# Tuning an antibody Fv against a putative tautomerase

The target was a putative tautomerase from Pseudomonadota. Its binding site covered a helix and the loop leading into it, with a few residues from elsewhere in the chain.

Target sequence: MPHVIIKLYAGRSEAQKHQIAEAVAQAVMASAGSSEAAVSVSIEDVDPEHWNEKVFEPDIRARAETLYKKPGYEPK

The binder was an antibody Fv with a heavy chain (HC) and a light chain (LC).

Starting sequences: VH: QVQLVQSGAEVKKPGASVKVSCKASGYTFLLSLINWMRQAPGQGLEWMGWIYPKSGRKTYADKFQGRVTFTLDTSISTAYMELSRLRSDDTAVYYCARETYDITTGEYDMIWGQGTLVTVSS VL: DVVMTQSPLSLPVTLGQPASISCRSSQSLDTGDGISQLHWYLQKPGQSPQLLIYEASKRYSGVPDRFSGSGSGTDFTLKISRVEAEDVGVYYCMQDFKSSRTFGQGTKLEIK

Co-folded model of the target and the binder:
């Protein structure tokens, strides 16, 4: 049962976040063959000033072995 | 064309509750946020909260937490706002509004209902 | 909560002349992606509010090009290049950056 966690810079509208969640759920359904009921999507806002400590280091750098799509950026 | 048609004006006594309806047409009801606002006579706009019909996910503005409830009847594309323990300073025009964002064009939209006057007097 | 402050609160204007309305927020409304979550509404007498400008500078469909928005961060401006009789009403800014949305106090535009 897929669960997708999306972390974003804070400030996107609730209307846009709902559209992001719907689009992501549809992509997972199409690619993994999951039912709509089996897919869940959460969205967490992250202050840009805390991106490296809350996202990049723990979720990207520290988990490189499970990272199937790499970012095209490096932290400052 | 997008339309939001609200229920008629109401007169209530202090301590009562009111339930305002907002019937939507011209779009996919489940896939757009519904906002609730109010405007006291001669005053500015005040946001009360929103609900996303597909999930039932909602947020109430802090001022109204504990007194306001948003509900839905998706079979008739209708949203409801109920405000309890009414006071005279709850006298206002209450609005629903449909909010959307188009991910292909980046266009934001907010279409308002006609408003519902709620008068609270003893 | 984000506090939105408009000035002026009352704006008498001669027909055909420009008008300018300021909106200031207590904190930045900029996303990390170059978008400002600030919208402008007009409430004409006896009507519901209508969207004019979204995301600080984007004109809503059907809004005349004499309306323009600008600004970023905490300071935003709505301009009307030539005021017409149909522009009378109360103008509100609204922030959409926080989960608790807030409006400015409103600016009443009227023809003198």
């Amino acid at each position: 049962m897929p669960h997708v966690i999306i972390k974003l810079y804070a400030g996107r509208s609730e209307a846009q976040k709902h559209q992001i969640a719907e689009a992501v759920a549809q992509a997972v359904m199409a690619s993994a063959g999951s039912s709509e009921a089996a897919v869940s999507v959460s969205i967490e806002d992250v202050d840009p000033e805390h991106w490296n400590e809350k996202v990049f280091e723990p979720d990207i750098r520290a988990r490189a072995e499970t990272l199937y799509k790499k970012p095209g950026y490096e932290p400052k | 064309q997008v339309q939001l048609v609200q229920s008629g004006a109401e007169v209530k006594k202090p301590g009562a509750s009111v339930k305002v309806s907002c019937k939507a047409s011209g779009y996919t009801f489940l896939l757009s946020l519904i906002n609730w606002m109010r405007q006291a006579p001669g005053q500015g706009l005040e946001w009360m909260g929103w609900i996303y019909p597909k999930s039932g996910r909602k947020t109430y503005a802090d001022k109204f937490q504990g007194r306001v409830t948003f509900t839905l009847d998706t079979s008739i594309s209708t949203a409801y706002m109920e405000l309890s323990r009414l006071r005279s300073d709850d006298t206002a025009v209450y609005y629903c509004a449909r909010e959307t964002y188009d991910i292909t064009t980046g266009e934001y939209d907010m279409i308002w209902g006609q408003g519902t006057l709620v008068t609270v007097s003893s | 909560d984000v506090v939105m402050t408009q000035s002026p609160l009352s704006l008498p204007v001669t027909l055909g002349q420009p008008a300018s309305i300021s909106c200031r927020s207590s904190q930045s409304l900029d996303t990390g992606d170059g978008i400002s979550q600030l919208h402008w509404y007009l409430q004409k007498p006896g009507q519901s509010p209508q969207l004019l400008i979204y995301e600080a500078s984007k004109r809503y469909s059907g809004v005349p090009d004499r309306f323009s928005g600008s600004g970023s961060g905490t300071d935003f401006t709505l301009k009307i290049s030539r005021v017409e009789a149909e522009d009378v009403g109360v103008y509100y800014c609204m922030q959409d950056f926080k989960s608790s949305r807030t409006f400015g106090q409103g600016t009443k535009l009227e023809i003198k």

All structures and binding effects here were predicted by computer, not measured in a laboratory. Numbering runs sequentially along each chain, and binder residues carry an HC or LC label.

In the starting model, the heavy chain lay along the target helix from E14 to E22, while the light chain covered the target loop from A10 to S13. Each variant was compared with the parent sequence, meaning the best design at that point.

## HC L31I

What HC L31I did, basically, was leave predicted binding as it was. In CDR-H1, leucine had only grazed target Q19, whereas isoleucine hydrogen-bonded to it through the backbone. Such a bond needs no particular side chain, and the substitution was not kept.

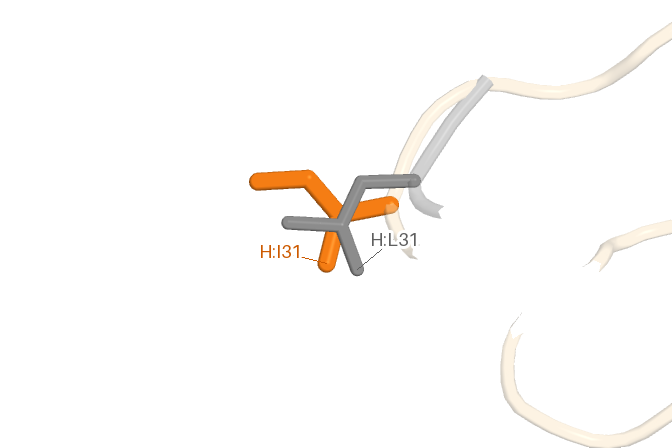
HC L31I, with the old side chain in gray and the new in orange; target residues, blue in other close-ups, were too distant to draw. The close-ups each come from a single predicted structure, whose polar contacts are dashed; the description keeps to bonds found in a majority of the models.

## HC L31H

A polar substitution at the same spot, HC L31H, also left modelled binding about level. Histidine brushed target Q19 just as leucine had, suggesting that this side chain contributed little. Leucine stayed.

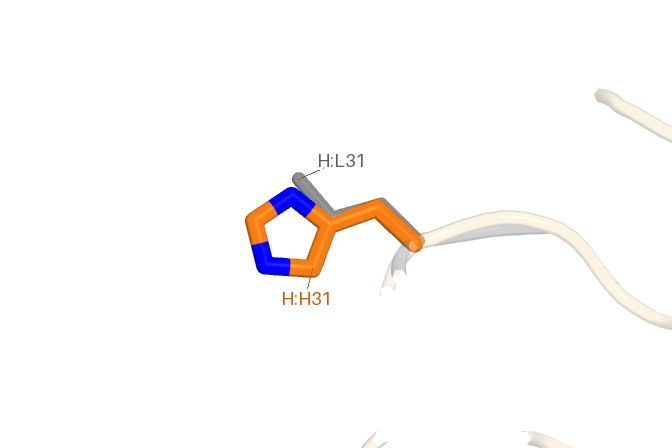
HC L31H, with no target residue near enough to draw.

## HC K54R + HC Y101H

Introducing HC K54R + HC Y101H gave a decline in predicted binding. The CDR-H2 lysine had formed salt bridges with target E22 and E36, and the CDR-H3 tyrosine had rested against target A15 and Q16. The variant could not be placed reliably on the target, so its contacts offered no explanation, and neither substitution could be blamed alone. Both were dropped.

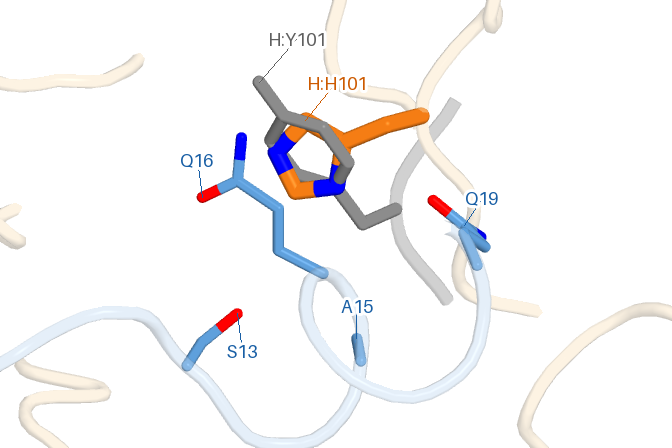
HC Y101H beside target S13, A15, Q16 and Q19.

## HC K54Y + LC F97T

What HC K54Y + LC F97T did was reduce predicted binding sharply. Tyrosine removed the positive charge facing target E22 and E36, while threonine removed the CDR-L3 ring that had covered target A10 and G11. Either loss could have mattered, but the modelled arrangement was too uncertain to interpret. The parent sequence stood.

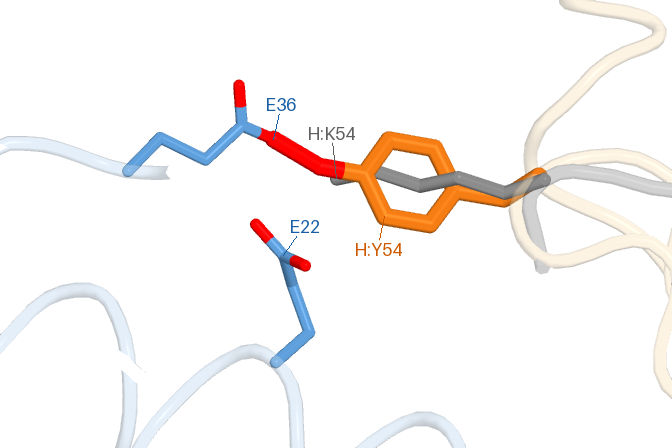
HC K54Y beside target E22 and E36.

## HC I103L + LC K98G

A pair in CDR-H3 and CDR-L3, HC I103L + LC K98G, strengthened predicted binding. Isoleucine had leaned on target Q19, and leucine, which branches farther from the backbone, also reached the hydrophobic target I20. The lysine had made no lasting contact, whereas glycine lightly met target G11, R12 and E14. Elsewhere, HC W50 gained contact with target H18, and LC S99 with target E14.

Better helix packing or a less crowded light-chain loop could have been responsible. Both substitutions entered the parent sequence.

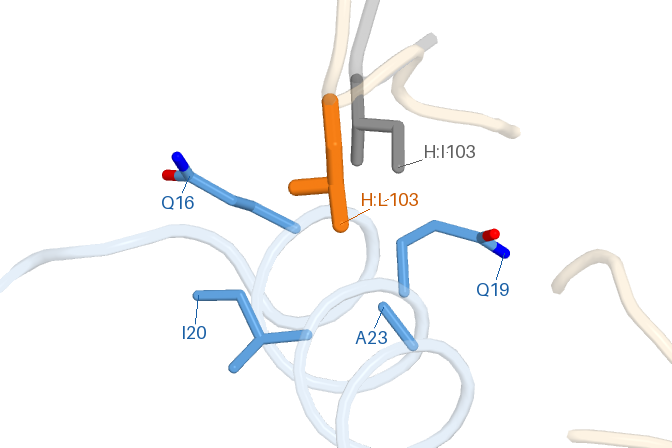
HC I103L among target Q16, Q19, I20 and A23.

## HC W50Y

Introducing HC W50Y brought no real shift in computed binding. The CDR-H2 tryptophan had spanned target E14 and H18. Tyrosine stayed against E14 and added a hydrogen bond to it, while HC L33 and HC R57 took up packing with H18. The exchange appeared to balance out, and tryptophan was retained.

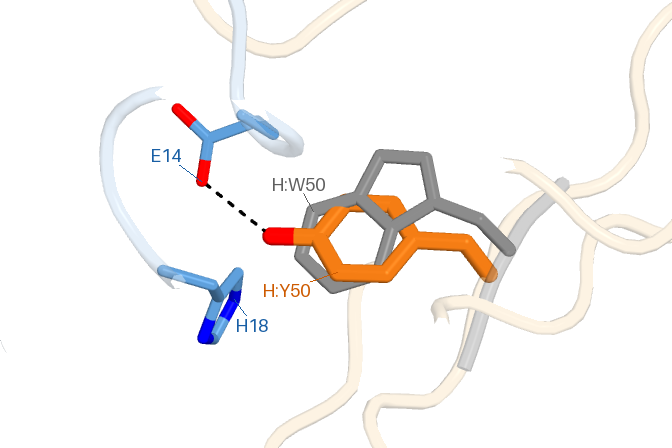
HC W50Y beside target E14 and H18.

## HC R57Y

What HC R57Y did was lower predicted binding. This CDR-H2 arginine had formed a salt bridge with target E14, but tyrosine only skimmed target H18. LC G98 gained a backbone hydrogen bond with E14. However, hydrogen bonds from HC L31 to target Q19 and from HC Y101 to target Q16 disappeared, as did the contact between HC L103 and target I20. The bulky ring may have disturbed the fit along the helix, and it was not kept.

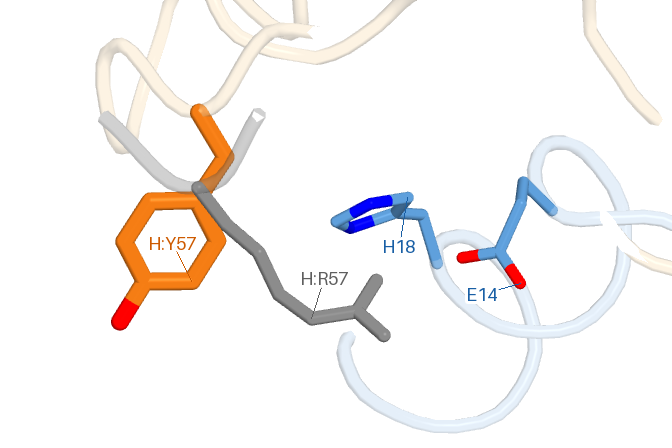
HC R57Y near target E14 and H18.

## LC G98T

A CDR-L3 substitution, LC G98T, left expected binding much as it was. Threonine gave up glycine's faint contacts with target G11, R12 and E14 and made no steady ones of its own. Glycine therefore seemed dispensable in this background, although it remained in the parent sequence.

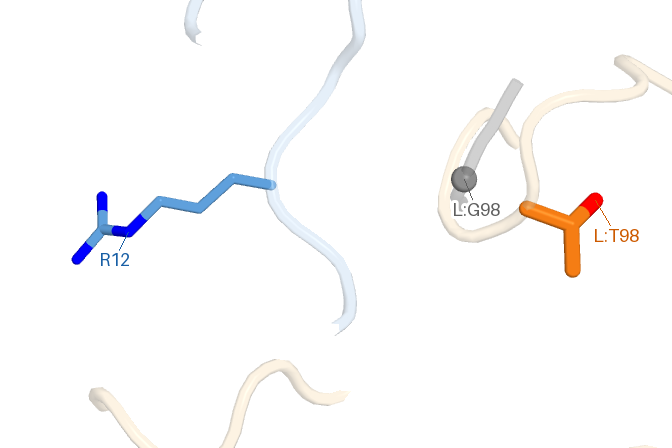
LC G98T near target R12.

## LC R101S

With LC R101S came an improvement in predicted binding. The CDR-L3 arginine had only just reached target E14 and A15, and serine made no persistent contact. The gains appeared elsewhere: HC R57 hydrogen-bonded to target H18, and the backbones of LC G98 and target G11 formed a hydrogen bond. Removing a long, charged side chain perhaps let its neighbors settle. Serine was carried forward.

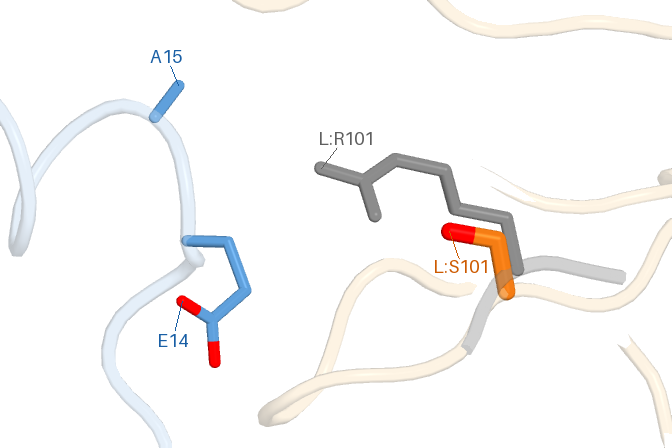
LC R101S near target E14 and A15.

## HC Y101T

What HC Y101T did was cut modelled binding severely. The CDR-H3 ring had lain across target A15 and Q16, whereas threonine offered only a backbone hydrogen bond to target Q19. HC T100 also bonded to Q19, and LC D96 met target S13. Meanwhile, HC L31 lost its bond to Q19, HC K54 its packing with target E22, and HC L103 its contact with target I20.

A small side chain apparently could not replace the ring's broad surface, and tyrosine stayed.

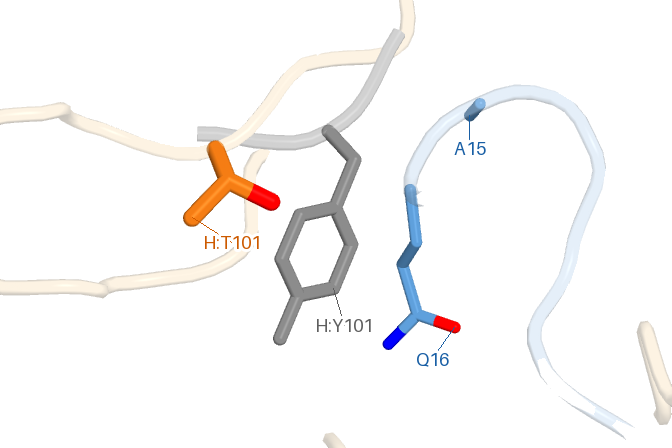
HC Y101T beside target A15 and Q16.

## HC R57S

A shortening in CDR-H2, HC R57S, left predicted binding essentially unchanged. Serine lost both the salt bridge with target E14 and the hydrogen bond to target H18. Polar pairs compete with water, which may explain why these seemed worth so little. The parent sequence kept arginine.

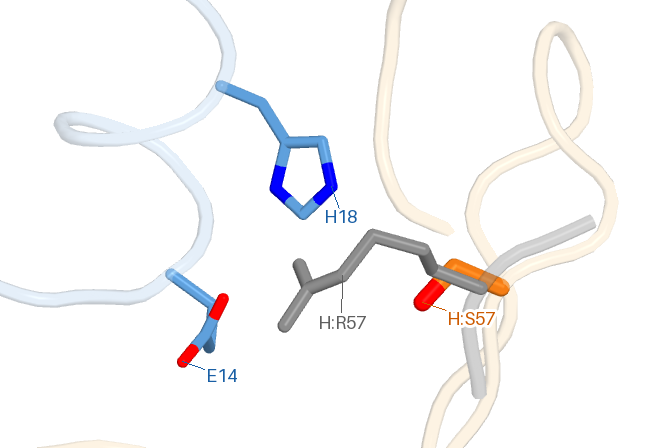
HC R57S near target E14 and H18.

## HC E99I + LC S99K

Introducing HC E99I + LC S99K produced a drop in computed binding. The CDR-H3 position still touched target A15, and the CDR-L3 position still touched target E14, though the new lysine formed no salt bridge with it.

HC Y101 gained hydrogen bonds to target S13 and Q19, and LC D96 met S13. Against that, the HC L31 bond to Q19 vanished, along with the packing of HC K54 against target E22 and HC L103 against target I20. The binder may have shifted, but neither substitution was tested alone. Both were discarded.

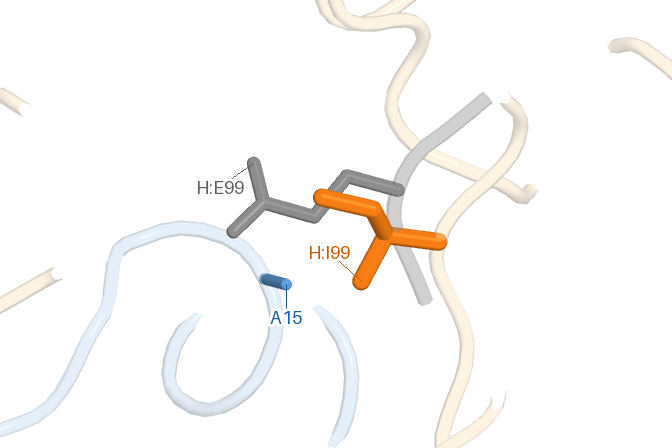
HC E99I beside target A15.

## HC L33V + HC Y52F

What HC L33V + HC Y52F did was weaken predicted binding. In CDR-H1, the shorter valine kept target A15 but no longer reached target E14. In CDR-H2, phenylalanine sat against target H18 as tyrosine had.

HC R57 lost its polar links to E14 and H18, and HC K54 its packing with target E22, while HC T100 and LC D96 picked up target Q19 and S13, respectively. Either the shorter side chain or the missing hydroxyl could have loosened the fit. Neither substitution was kept.

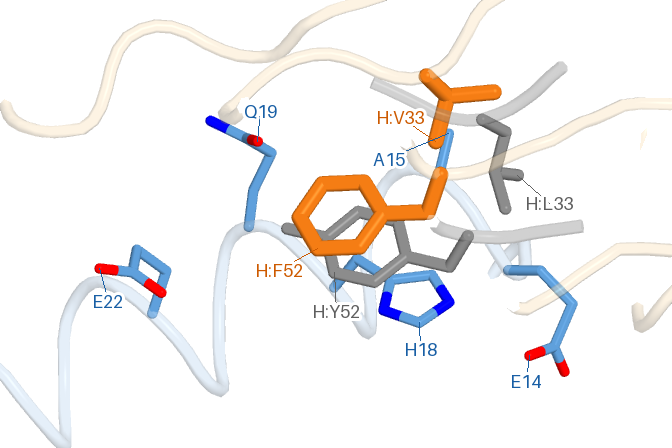
HC L33V + HC Y52F with target E14, A15, H18, Q19 and E22.

## HC Y52V

An aromatic-to-aliphatic substitution, HC Y52V, reduced expected binding. Valine still touched target H18, and HC L33 joined it there, but HC W50 lost H18 and HC L31 lost target E22. A small branched group probably covered the histidine less well than a flat ring. The parent sequence was unchanged.

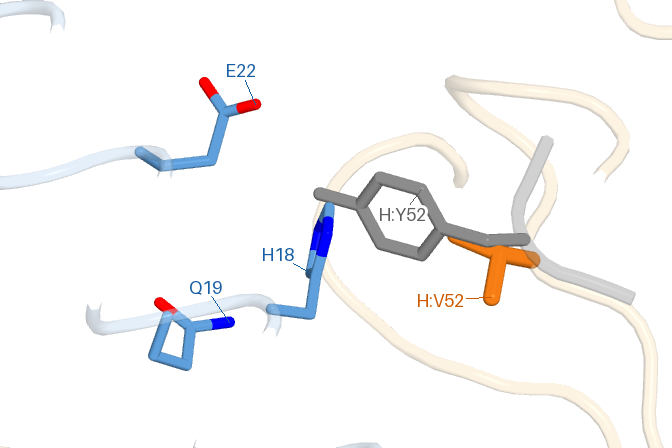
HC Y52V beside target H18, Q19 and E22.

## HC Y52W

Introducing HC Y52W yielded a rise in predicted binding. Tryptophan lay against target H18 just as tyrosine had, so the contacts alone did not explain the gain. Its larger ring plausibly covered the histidine more fully, consistent with the decline seen for valine. Tryptophan joined the parent sequence.

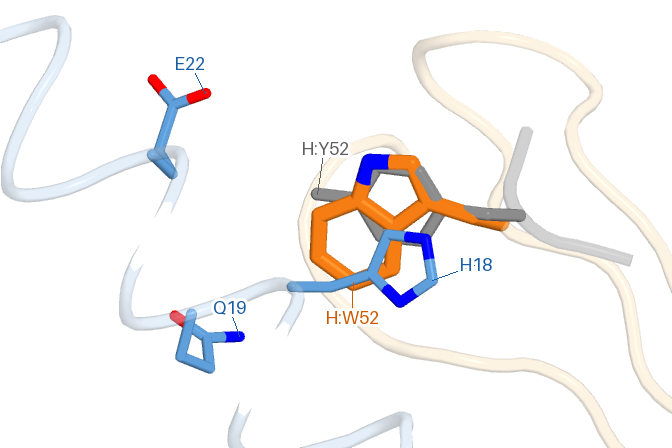
HC Y52W beside target H18, Q19 and E22.

## HC R57A

What HC R57A did, basically, was leave modelled binding where it stood. Alanine gave up arginine's polar links to target E14 and H18, keeping only a glancing contact with H18. HC W52 and HC T100 gained contact with target Q19, and HC Y101 with target S13, while HC L31 lost its bond to Q19 and HC L103 lost target I20. As with serine, the salt bridge seemed expendable, but alanine was not adopted.

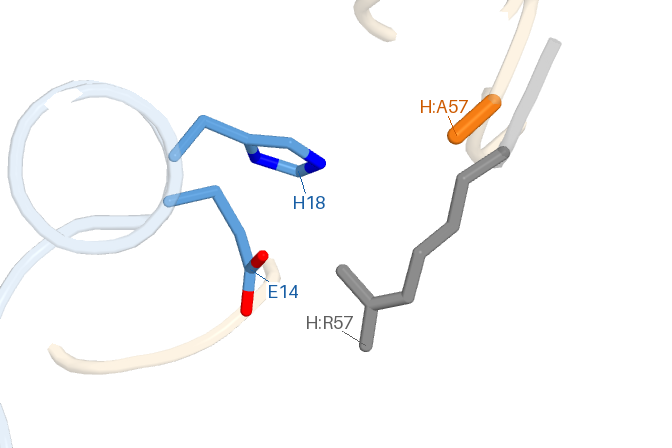
HC R57A near target E14 and H18.

## The final design

The best design combined HC Y52W + HC I103L + LC K98G + LC R101S. Its predicted binding was far better than that of the starting design, with moderate confidence in the modelled interface.

Final sequences: VH: QVQLVQSGAEVKKPGASVKVSCKASGYTFLLSLINWMRQAPGQGLEWMGWIWPKSGRKTYADKFQGRVTFTLDTSISTAYMELSRLRSDDTAVYYCARETYDLTTGEYDMIWGQGTLVTVSS VL: DVVMTQSPLSLPVTLGQPASISCRSSQSLDTGDGISQLHWYLQKPGQSPQLLIYEASKRYSGVPDRFSGSGSGTDFTLKISRVEAEDVGVYYCMQDFGSSSTFGQGTKLEIK

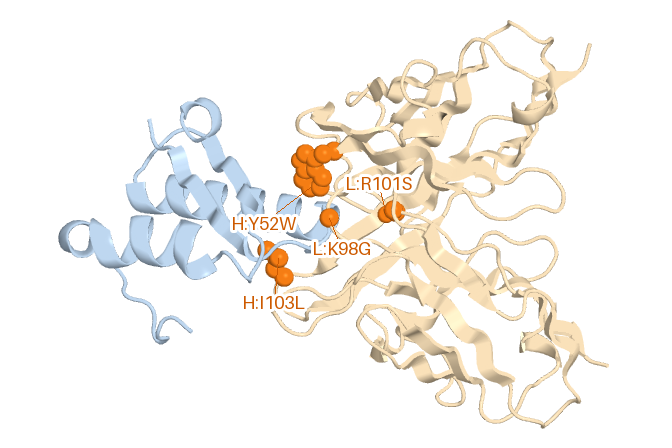
The whole final complex, with the target in pale blue, the binder in pale orange and the side chains that differ from the start as orange spheres.

## What this target wants from a binder

The predictions favored broad aromatic surfaces against the helix: tyrosine at HC 101 over target A15 and Q16, and tryptophan at HC 52 against target H18. At HC 50, tryptophan and tyrosine served about equally. Leucine at HC 103 reached target Q19 and I20, although its benefit was never separated from that of LC K98G.

In CDR-L3, the predictions favored serine over arginine at LC 101 and accepted glycine or threonine at LC 98. The target loop was held by LC T31, LC Q37 and LC F97 around G11, and by the acidic LC D33 at R12. Along with HC L33, HC K54, HC E99 and LC S99, these were never changed alone, so keeping them was the cautious choice rather than a demonstrated need.

HC 31 tolerated both replacements tried, and HC 57 tolerated small side chains despite losing its salt bridge. The substitutions to avoid, by these predictions, were a bulky tyrosine at HC 57 and small side chains in place of the rings at HC 52 and, above all, HC 101.